Side-chain swaps in a minibinder for an IrrE N-terminal-like domain

This site asks a small protein to meet several kinds of chemistry at once: the backbone hydrogen-bonding groups along a strand edge, hydrophobic side chains on strands and loops, and a cluster of glutamates on nearby helices. The target is an IrrE N-terminal-like domain-containing protein from Bacillota, and the binder has 63 residues, with a short strand and two helices. All structures and binding effects here are computed, and none has been tested by experiment.

Target sequence: MSKYESLLRETPVLLSEQADLPDQIKGLYIETKAIQAILLSRSLRTSSEKACILAEELGHYYTSAGDITDQSTLVNRKQEKRARNWGFEKLIPLSELVRAYIGGCRNAFEIADFLEVTEEFLKESIVHYQEKYGQMVVLDRFTLYFDPLGVAELFASSKR

Starting binder sequence: KIKIHASGMDKKTERKLKEVFSDVAEDLDDDLAELQESGEDSKAILELIEKGLKYAFKHSLED

Folding the sequences together gives this model.
Amino acid sequence: MSKYESLLRETPVLLSEQADLPDQIKGLYIETKAIQAILLSRSLRTSSEKACILAEELGHYYTSAGDITDQSTLVNRKQEKRARNWGFEKLIPLSELVRAYIGGCRNAFEIADFLEVTEEFLKESIVHYQEKYGQMVVLDRFTLYFDPLGVAELFASSKR
Amino acid sequence: KIKIHASGMDKKTERKLKEVFSDVAEDLDDDLAELQESGEDSKAILELIEKGLKYAFKHSLED
């Protein structure tokens, strides 16, 4: 089951997978008093593209604060960033980055293919993690580095 | 209370779309609620949303 199909199964709102949207719109999250819905553009071509867009729209669902009447560019930018960050962590958990590297992936193309996401989405997720954690993060017996992306295994005692 | 977020669009166009579609969505909200209460399937609800959005987007660009 693809990452996209798995995400579809988790989607808690109305969903259109093949919406006839203007070419400039890849996905849309709409919430009214009556309904909550996600529309994915029929122009999306790959399972990886669909997964990435769906994750962003789900990010809007999970991270939206009430009615936002302030239409300033700054407020909109922050909301979009929160939604994208949710999507990055949903589709690319830090443990999955470690798994890709341990599994033999060594470049952006191989890692993105392993994770079933686009290379652009992967690049953006790494920037997000670098902003959140700095140059590296420790995960159990591994250290994950973000620039350049890499994994080192720790020889630390497991008794700690 | 209507939240609209679009992906793949520049910020100015997205802002204008939000304004225009929010007005259309308020007009549609009672129809959407009626469709949901009547037990209409999700396809009918989604089609109404898509038609409203296309109408709103088309008219926002004609200015």

Each round applies one or more swaps to the reference, the best design so far, which at first is the starting binder. Swapped residues always belong to the binder.

Round 1 swaps alanine 33 to valine in the first helix, where the alanine only grazes target Ala34. The variant is predicted to bind much like the reference, which stays. Valine packs against Ala34, but binder Asp29 loses its hydrogen bond to that residue's backbone, so gain and loss may cancel.

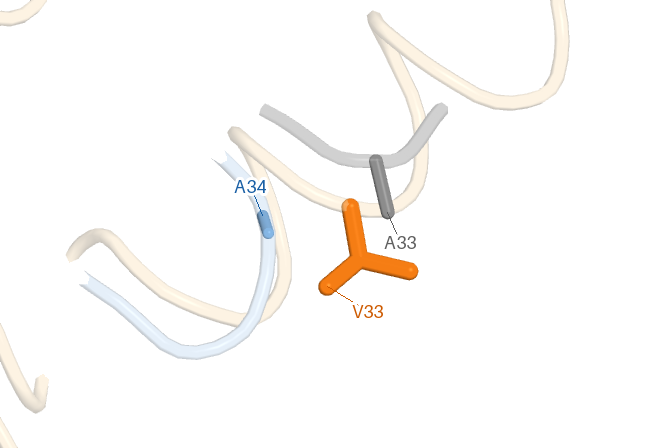
Alanine 33 to valine beside target Ala34, with the old side chain gray, the new one orange and target residues blue. Each close-up shows one of several predicted models, with close polar atoms joined by dashes; only those that persist from model to model count as bonds in the text.

Round 2 swaps phenylalanine 57 to tyrosine in the second helix, where the ring rests on target Pro22 and Ile25. When this swap is introduced, predicted binding improves, and Tyr57 enters the reference. The tyrosine keeps only the Pro22 contact, and the pose shifts: the binder's strand now pairs Lys1 with target Glu31 and Lys3 with target Tyr29. A hydroxyl may suit this partly polar loop, but the local contacts alone do not explain the gain.

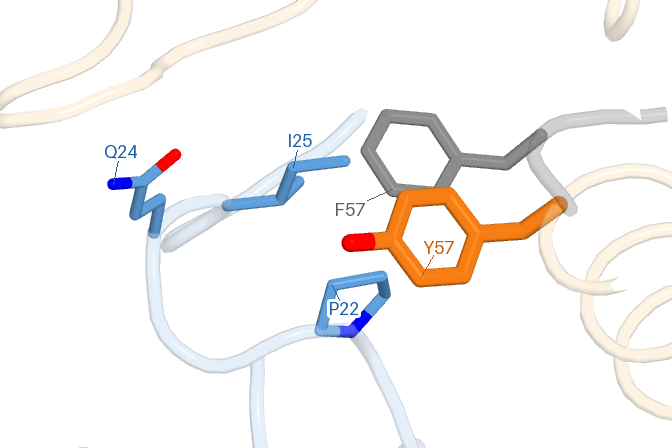
Phenylalanine 57 to tyrosine near target Pro22, Gln24 and Ile25.

Round 3 combines lysine 3 to asparagine, methionine 9 to serine and serine 42 to tryptophan. On the strand, Lys3 pairs with target Tyr29, packs against it and His60, and hydrogen-bonds to Gln79. Loop residue Met9 lies against target Gln24, and Ser42 in the second helix brushes target Leu14. Together the swaps greatly weaken predicted binding and are dropped. The pose moves, Asn3 pairs with Glu31 instead, Ser9 makes a backbone hydrogen bond to Gln24, and Trp42 hardly reaches Leu14. Lost packing from the long side chains is a plausible cause, though no one swap can be blamed.

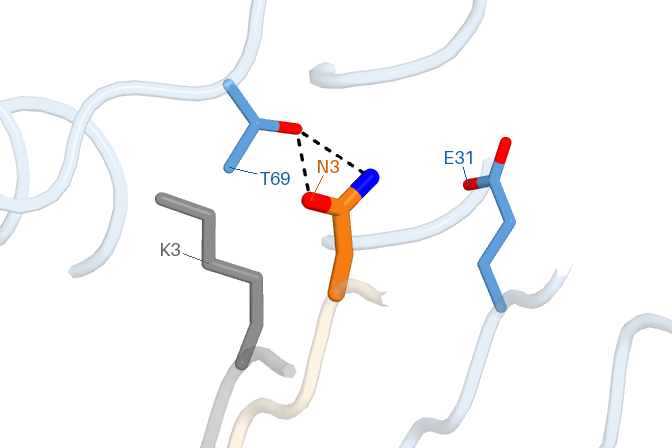
Lysine 3 to asparagine near target Glu31 and Thr69, with the earlier binder superposed on the new pose.

Round 4 swaps leucine 46 to tyrosine in the second helix, where the leucine contacts Leu15 and Ser16 on a target strand. Under this swap, predicted affinity goes up, and Tyr46 is carried forward. The tyrosine keeps those contacts, extends to Leu14 and hydrogen-bonds to the Leu15 backbone. It probably suits this spot because its ring covers nonpolar surface while its hydroxyl can satisfy an exposed backbone group.

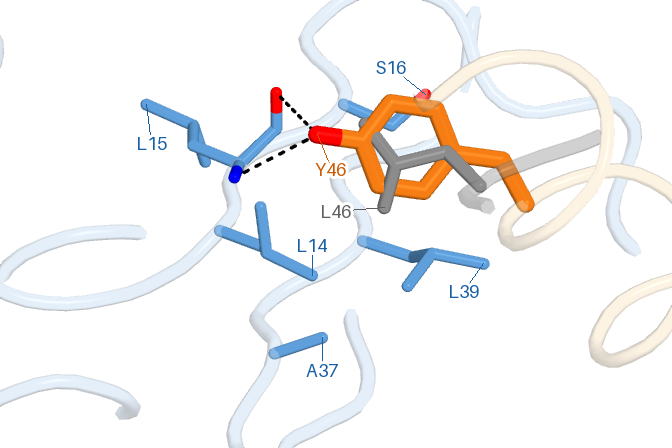
Leucine 46 to tyrosine among target Leu14, Leu15, Ser16, Ala37 and Leu39.

Round 5 combines isoleucine 4 to lysine, glycine 8 to methionine and leucine 32 to tryptophan. Strand residue Ile4 touches target Ile25, the loop backbone at Gly8 hydrogen-bonds to target Gln24, and Leu32 in the first helix sits against target Ile35. The set renders the binder far less potent in the prediction and is discarded. No reliable pose emerges, so new contacts cannot be read. A charge in a hydrophobic spot, a stiffer loop or an oversized ring could each be responsible.

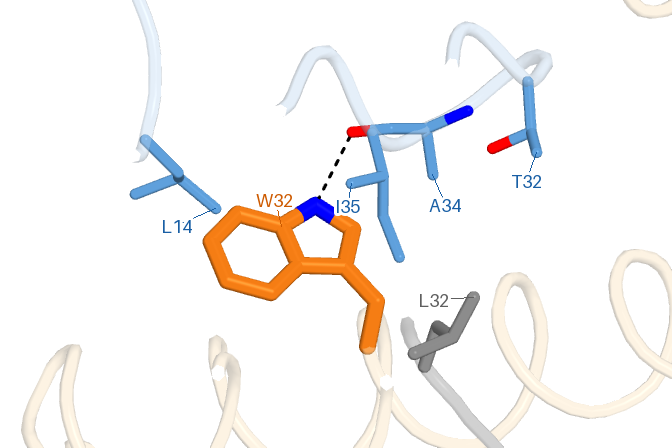
Leucine 32 to tryptophan near target Leu14, Thr32, Ala34 and Ile35.

Round 6 swaps isoleucine 49 to tryptophan in the second helix, where the isoleucine packs against target Ile30 and Leu39. This variant is predicted to bind far more loosely, and Ile49 stays. The model cannot place the binder with confidence. The likely reason is steric: tryptophan is hydrophobic too, but its broad, rigid ring may not fit where a compact branched side chain does.

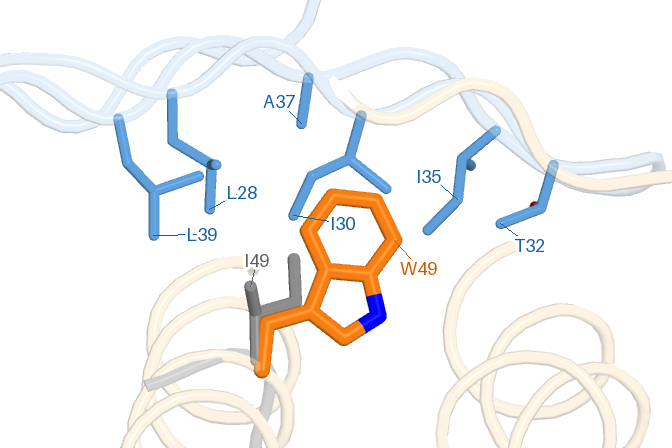
Isoleucine 49 to tryptophan among target Leu28, Ile30, Thr32, Ile35, Ala37 and Leu39.

Round 7 swaps lysine 1 to glycine at the binder's N-terminus, where the lysine both pairs its backbone with target Glu31 and leans against it. With glycine introduced, predicted binding holds steady, and the reference is unchanged. The backbone hydrogen bond survives without the packing, suggesting that the lysine side chain contributes little.

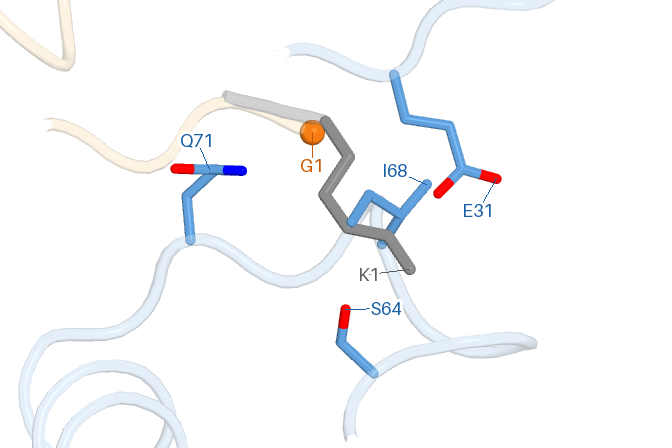
Lysine 1 to glycine near target Glu31, Ser64, Ile68 and Gln71.

Round 8 swaps histidine 5 to phenylalanine on the strand. His5 makes backbone hydrogen bonds with target Lys26 and Gly27, packs against those residues, Ile53 and Glu56, and hydrogen-bonds to Glu56. The swap leaves predicted binding about as it is and is not kept. Phe5 pairs with target Tyr29 instead and lies against Tyr29, His60 and Gln79, while binder Gly8 loses its bond to target Gln24. The strand seems to have alternative alignments of similar worth.

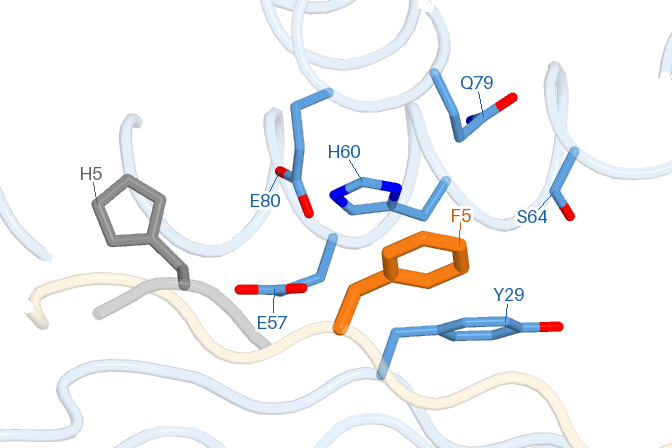
Histidine 5 to phenylalanine near target Tyr29, Glu57, His60, Ser64, Gln79 and Glu80, with the earlier binder superposed on the new pose.

Round 9 swaps lysine 11 to proline near the start of the first helix, where the lysine has no lasting target contact in the reference. Under this swap, predicted affinity is essentially level, and Lys11 remains. Proline makes no steady contact either, and it is probably tolerated because the first turn of a helix does not need its backbone NH.

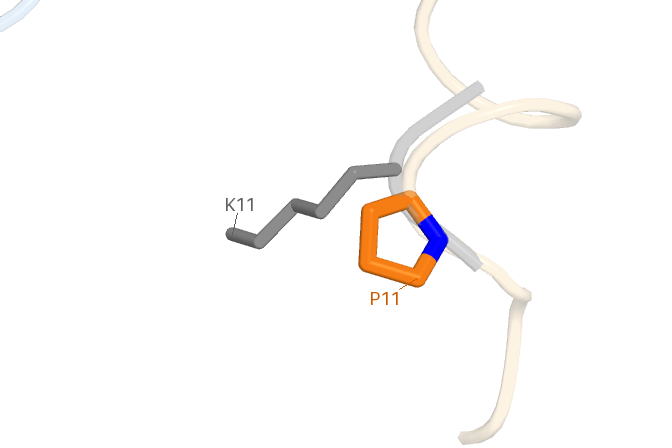
Lysine 11 to proline, with no target residue close enough to draw.

Round 10 swaps serine 42 to phenylalanine, at the second-helix position that skims target Leu14. The swap renders the binder neither more nor less potent in the model and is set aside. The ring does pack against Leu14, but a contact at the rim of the interface may bury too little to matter.

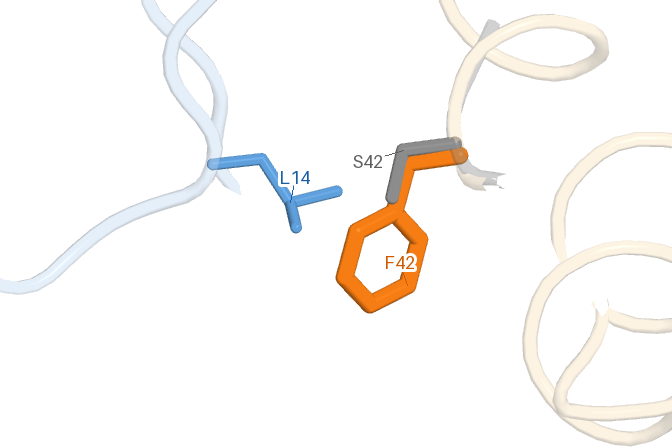
Serine 42 to phenylalanine beside target Leu14.

Round 11 swaps alanine 33 to glycine, removing the methyl group that brushes target Ala34. The variant is expected to bind about as well as the reference, so alanine stays. Glycine also makes only glancing contact. With valine and glycine both neutral, this position appears to bear little load.

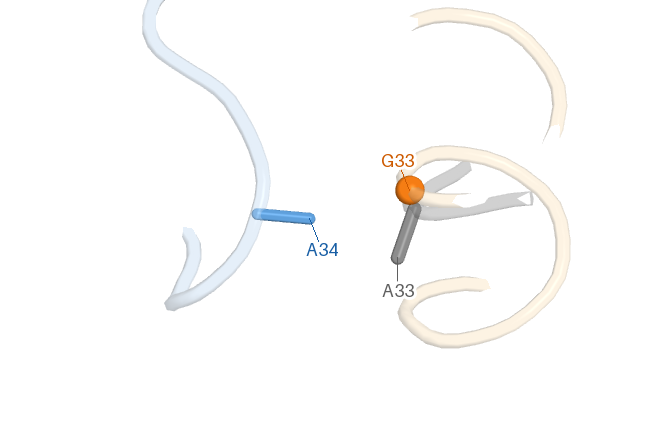
Alanine 33 to glycine beside target Ala34.

Round 12 combines isoleucine 4 to histidine, histidine 5 to asparagine and tyrosine 46 to leucine. Ile4 touches target Ile25, His5 engages target Lys26, Gly27, Ile53 and Glu56, and Tyr46 spans target Leu14 to Ser16. When these swaps are introduced, predicted binding declines sharply, and none is kept. The pose shifts, His4 and Asn5 find no steady partners, the strand loses its pairing with target Tyr29 and Glu31, and Leu46 touches only Ser16. Round 4 suggests that the return to leucine costs something, and the detached strand probably adds to it, though the shares cannot be separated.

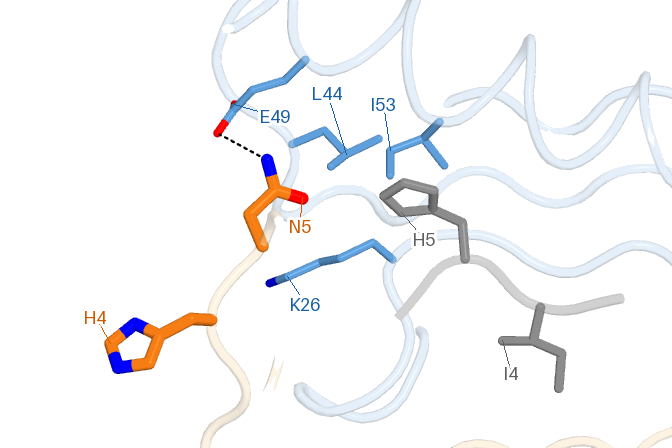
Histidine 5 to asparagine and isoleucine 4 to histidine near target Lys26, Leu44, Glu49 and Ile53, with the earlier binder superposed on the new pose.

Round 13 swaps tyrosine 46 to glutamate, replacing the residue that covers target Leu14, Leu15 and Ser16 and bonds to the Leu15 backbone. This swap weakens predicted binding, so Tyr46 stays. Glutamate contacts and hydrogen-bonds to Ser16 but leaves both leucines. Since leucine also trails tyrosine here, the position seems to favor broad packing and a hydrogen bond together.

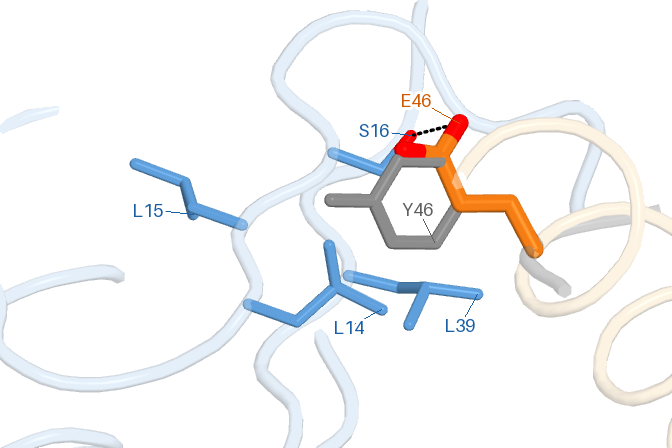
Tyrosine 46 to glutamate near target Leu14, Leu15, Ser16 and Leu39.

Round 14 swaps lysine 1 to tyrosine, at the terminus that pairs with and rests on target Glu31. Under this swap, predicted affinity goes down, and Lys1 is retained. Tyr1 keeps the backbone bond and packs against target Tyr29, but binder Ile2 and Ile49 both lose contact with target Ile30. Because glycine is tolerated, the missing charge is an unlikely cause. More probably, seating the ring disturbs hydrophobic packing nearby.

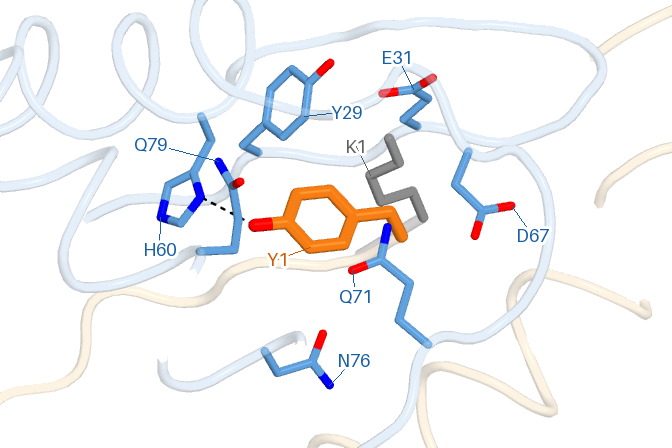
Lysine 1 to tyrosine near target Tyr29, Glu31, His60, Asp67, Gln71, Asn76 and Gln79.

Round 15 swaps serine 42 to glutamine, again where the serine just reaches target Leu14. The swap leaves the binder about as potent as before in the prediction and is not adopted. Glutamine packs against Leu14 as phenylalanine does, so extra reach here, polar or aromatic, appears to be worth little.

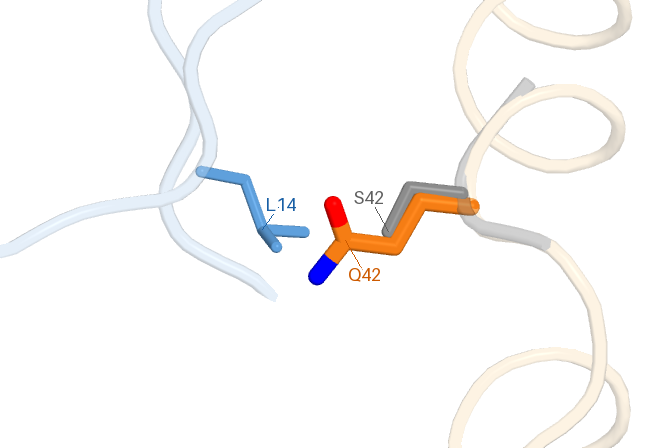
Serine 42 to glutamine beside target Leu14.

Round 16 swaps histidine 5 to aspartate, where the histidine pairs with target Lys26 and Gly27, touches Ile53 and bonds to Glu56. The variant is predicted to bind much like the reference, which stands. Asp5 keeps the backbone pairing but loses most of the packing and brings a negative charge close to target Glu56 and Glu57. These contacts would suggest a penalty and do not explain the tie. Taken with the phenylalanine result, it hints that the backbone matters more here than the side chain.

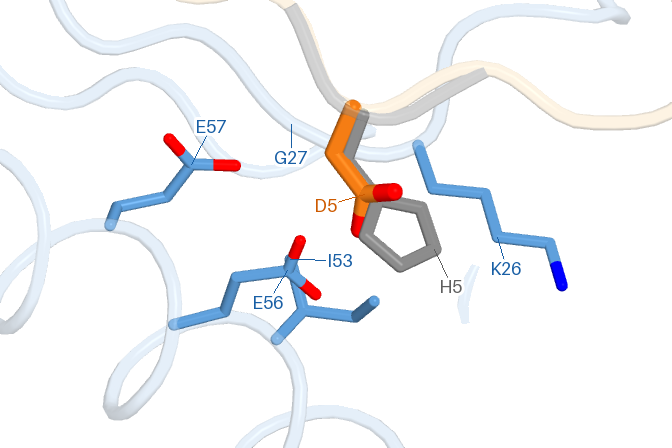
Histidine 5 to aspartate near target Lys26, Gly27, Ile53, Glu56 and Glu57.

Round 17 combines methionine 9 to leucine, leucine 17 to phenylalanine and aspartate 29 to glutamate. Met9 touches target Gln24. In the first helix, Leu17 touches target Ile25, and Asp29 hydrogen-bonds to target Thr32 and the backbone of Lys33 and Ala34. When the three are introduced, predicted binding improves, and all join the reference. Leu9 adds contact with Ile25, Phe17 extends to target Leu28, and Glu29 keeps the hydrogen bonds while also packing against Lys33. The strand realigns too, with Lys3 replacing Lys1 opposite target Glu31. Fuller hydrophobic coverage is a plausible reason, but the credit belongs to the set.

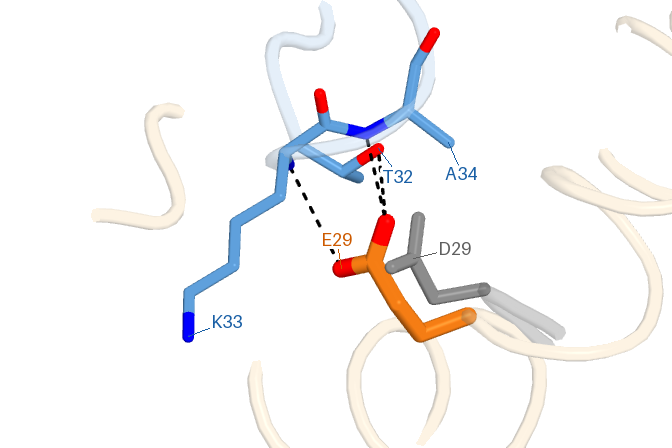
Aspartate 29 to glutamate near target Thr32, Lys33 and Ala34.

Round 18 swaps glutamate 29 to leucine, replacing the side chain that bonds to the target loop from Thr32 to Ala34. This swap weakens predicted binding, and Glu29 stays. Leucine rests against Thr32 but makes none of the hydrogen bonds. The loop's hydroxyl and backbone NH groups probably need an acceptor, which aspartate and glutamate both supply.

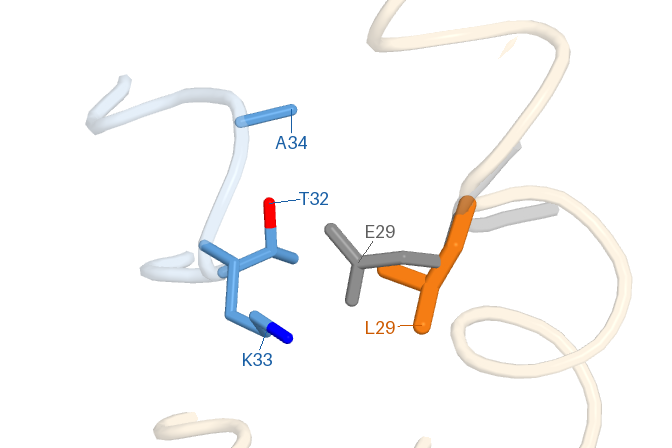
Glutamate 29 to leucine near target Thr32, Lys33 and Ala34.

Round 19 swaps lysine 3 to aspartate on the strand, where the lysine pairs with target Glu31, packs against it and Ser64, and bonds to the Ser64 backbone. Under this swap, predicted affinity holds steady, and Lys3 is kept. Asp3 preserves the pairing and hydrogen-bonds to Ser64, though its charge sits near that of Glu31. The intact backbone pairing may be why the charge reversal is tolerated.

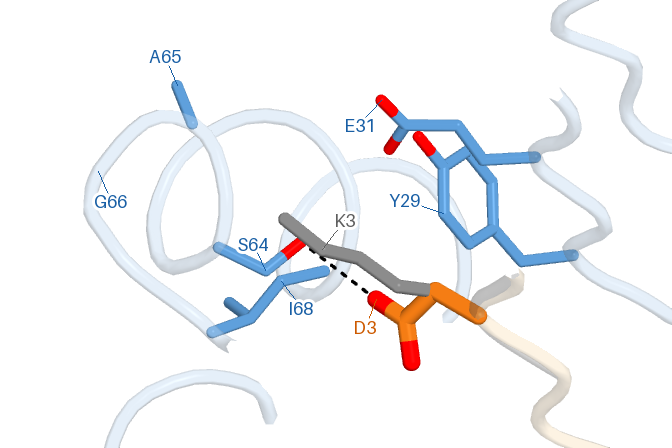
Lysine 3 to aspartate near target Tyr29, Glu31, Ser64, Ala65, Gly66 and Ile68.

The best design overall is the reference from round 17, carrying Leu9, Phe17, Glu29, Tyr46 and Tyr57. It is predicted to bind far better than the starting binder, and its modeled interface is a confident one.

Final binder sequence: KIKIHASGLDKKTERKFKEVFSDVAEDLEDDLAELQESGEDSKAIYELIEKGLKYAYKHSLED

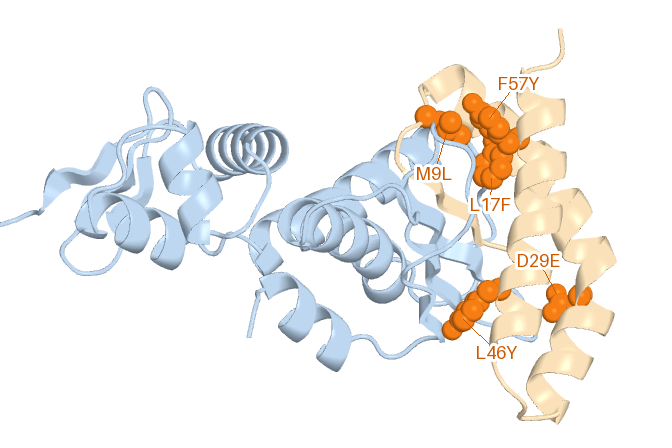
The final complex, with the target pale blue, the binder pale orange and the side chains that differ from the start as orange spheres.

The predictions favor a binder that pairs a strand with the target's edge from Lys26 to Glu31, here through the backbones of Lys3, His5 and Ser7. Side chains at binder positions 3 and 5 have some latitude as long as pairing survives. Beside the strand, the models favor hydrophobic cover of target Ile25, Leu28, Ile30, Ile35 and Leu39, supplied by binder Leu9, Phe17, Phe21, Leu32, Ile49 and Leu53, although most of these are not tested singly.

Three binder positions favor side chains with a polar tip: tyrosine at 46, to cover target Leu14 to Ser16 and bond to the backbone; tyrosine at 57, which in the final model lies on target Pro22 and Ile25 and bonds to Gln24; and a carboxylate at 29, for the target loop from Thr32 to Ala34. The predictions argue against tryptophan at 49, tyrosine at 1, glutamate or leucine at 46, and leucine at 29. Polar replacements for Ile4 deserve caution, though they appear only in combinations. The single swaps tried at positions 11, 33 and 42 make little predicted difference, so an added contact at the rim is not by itself a sign of a better design.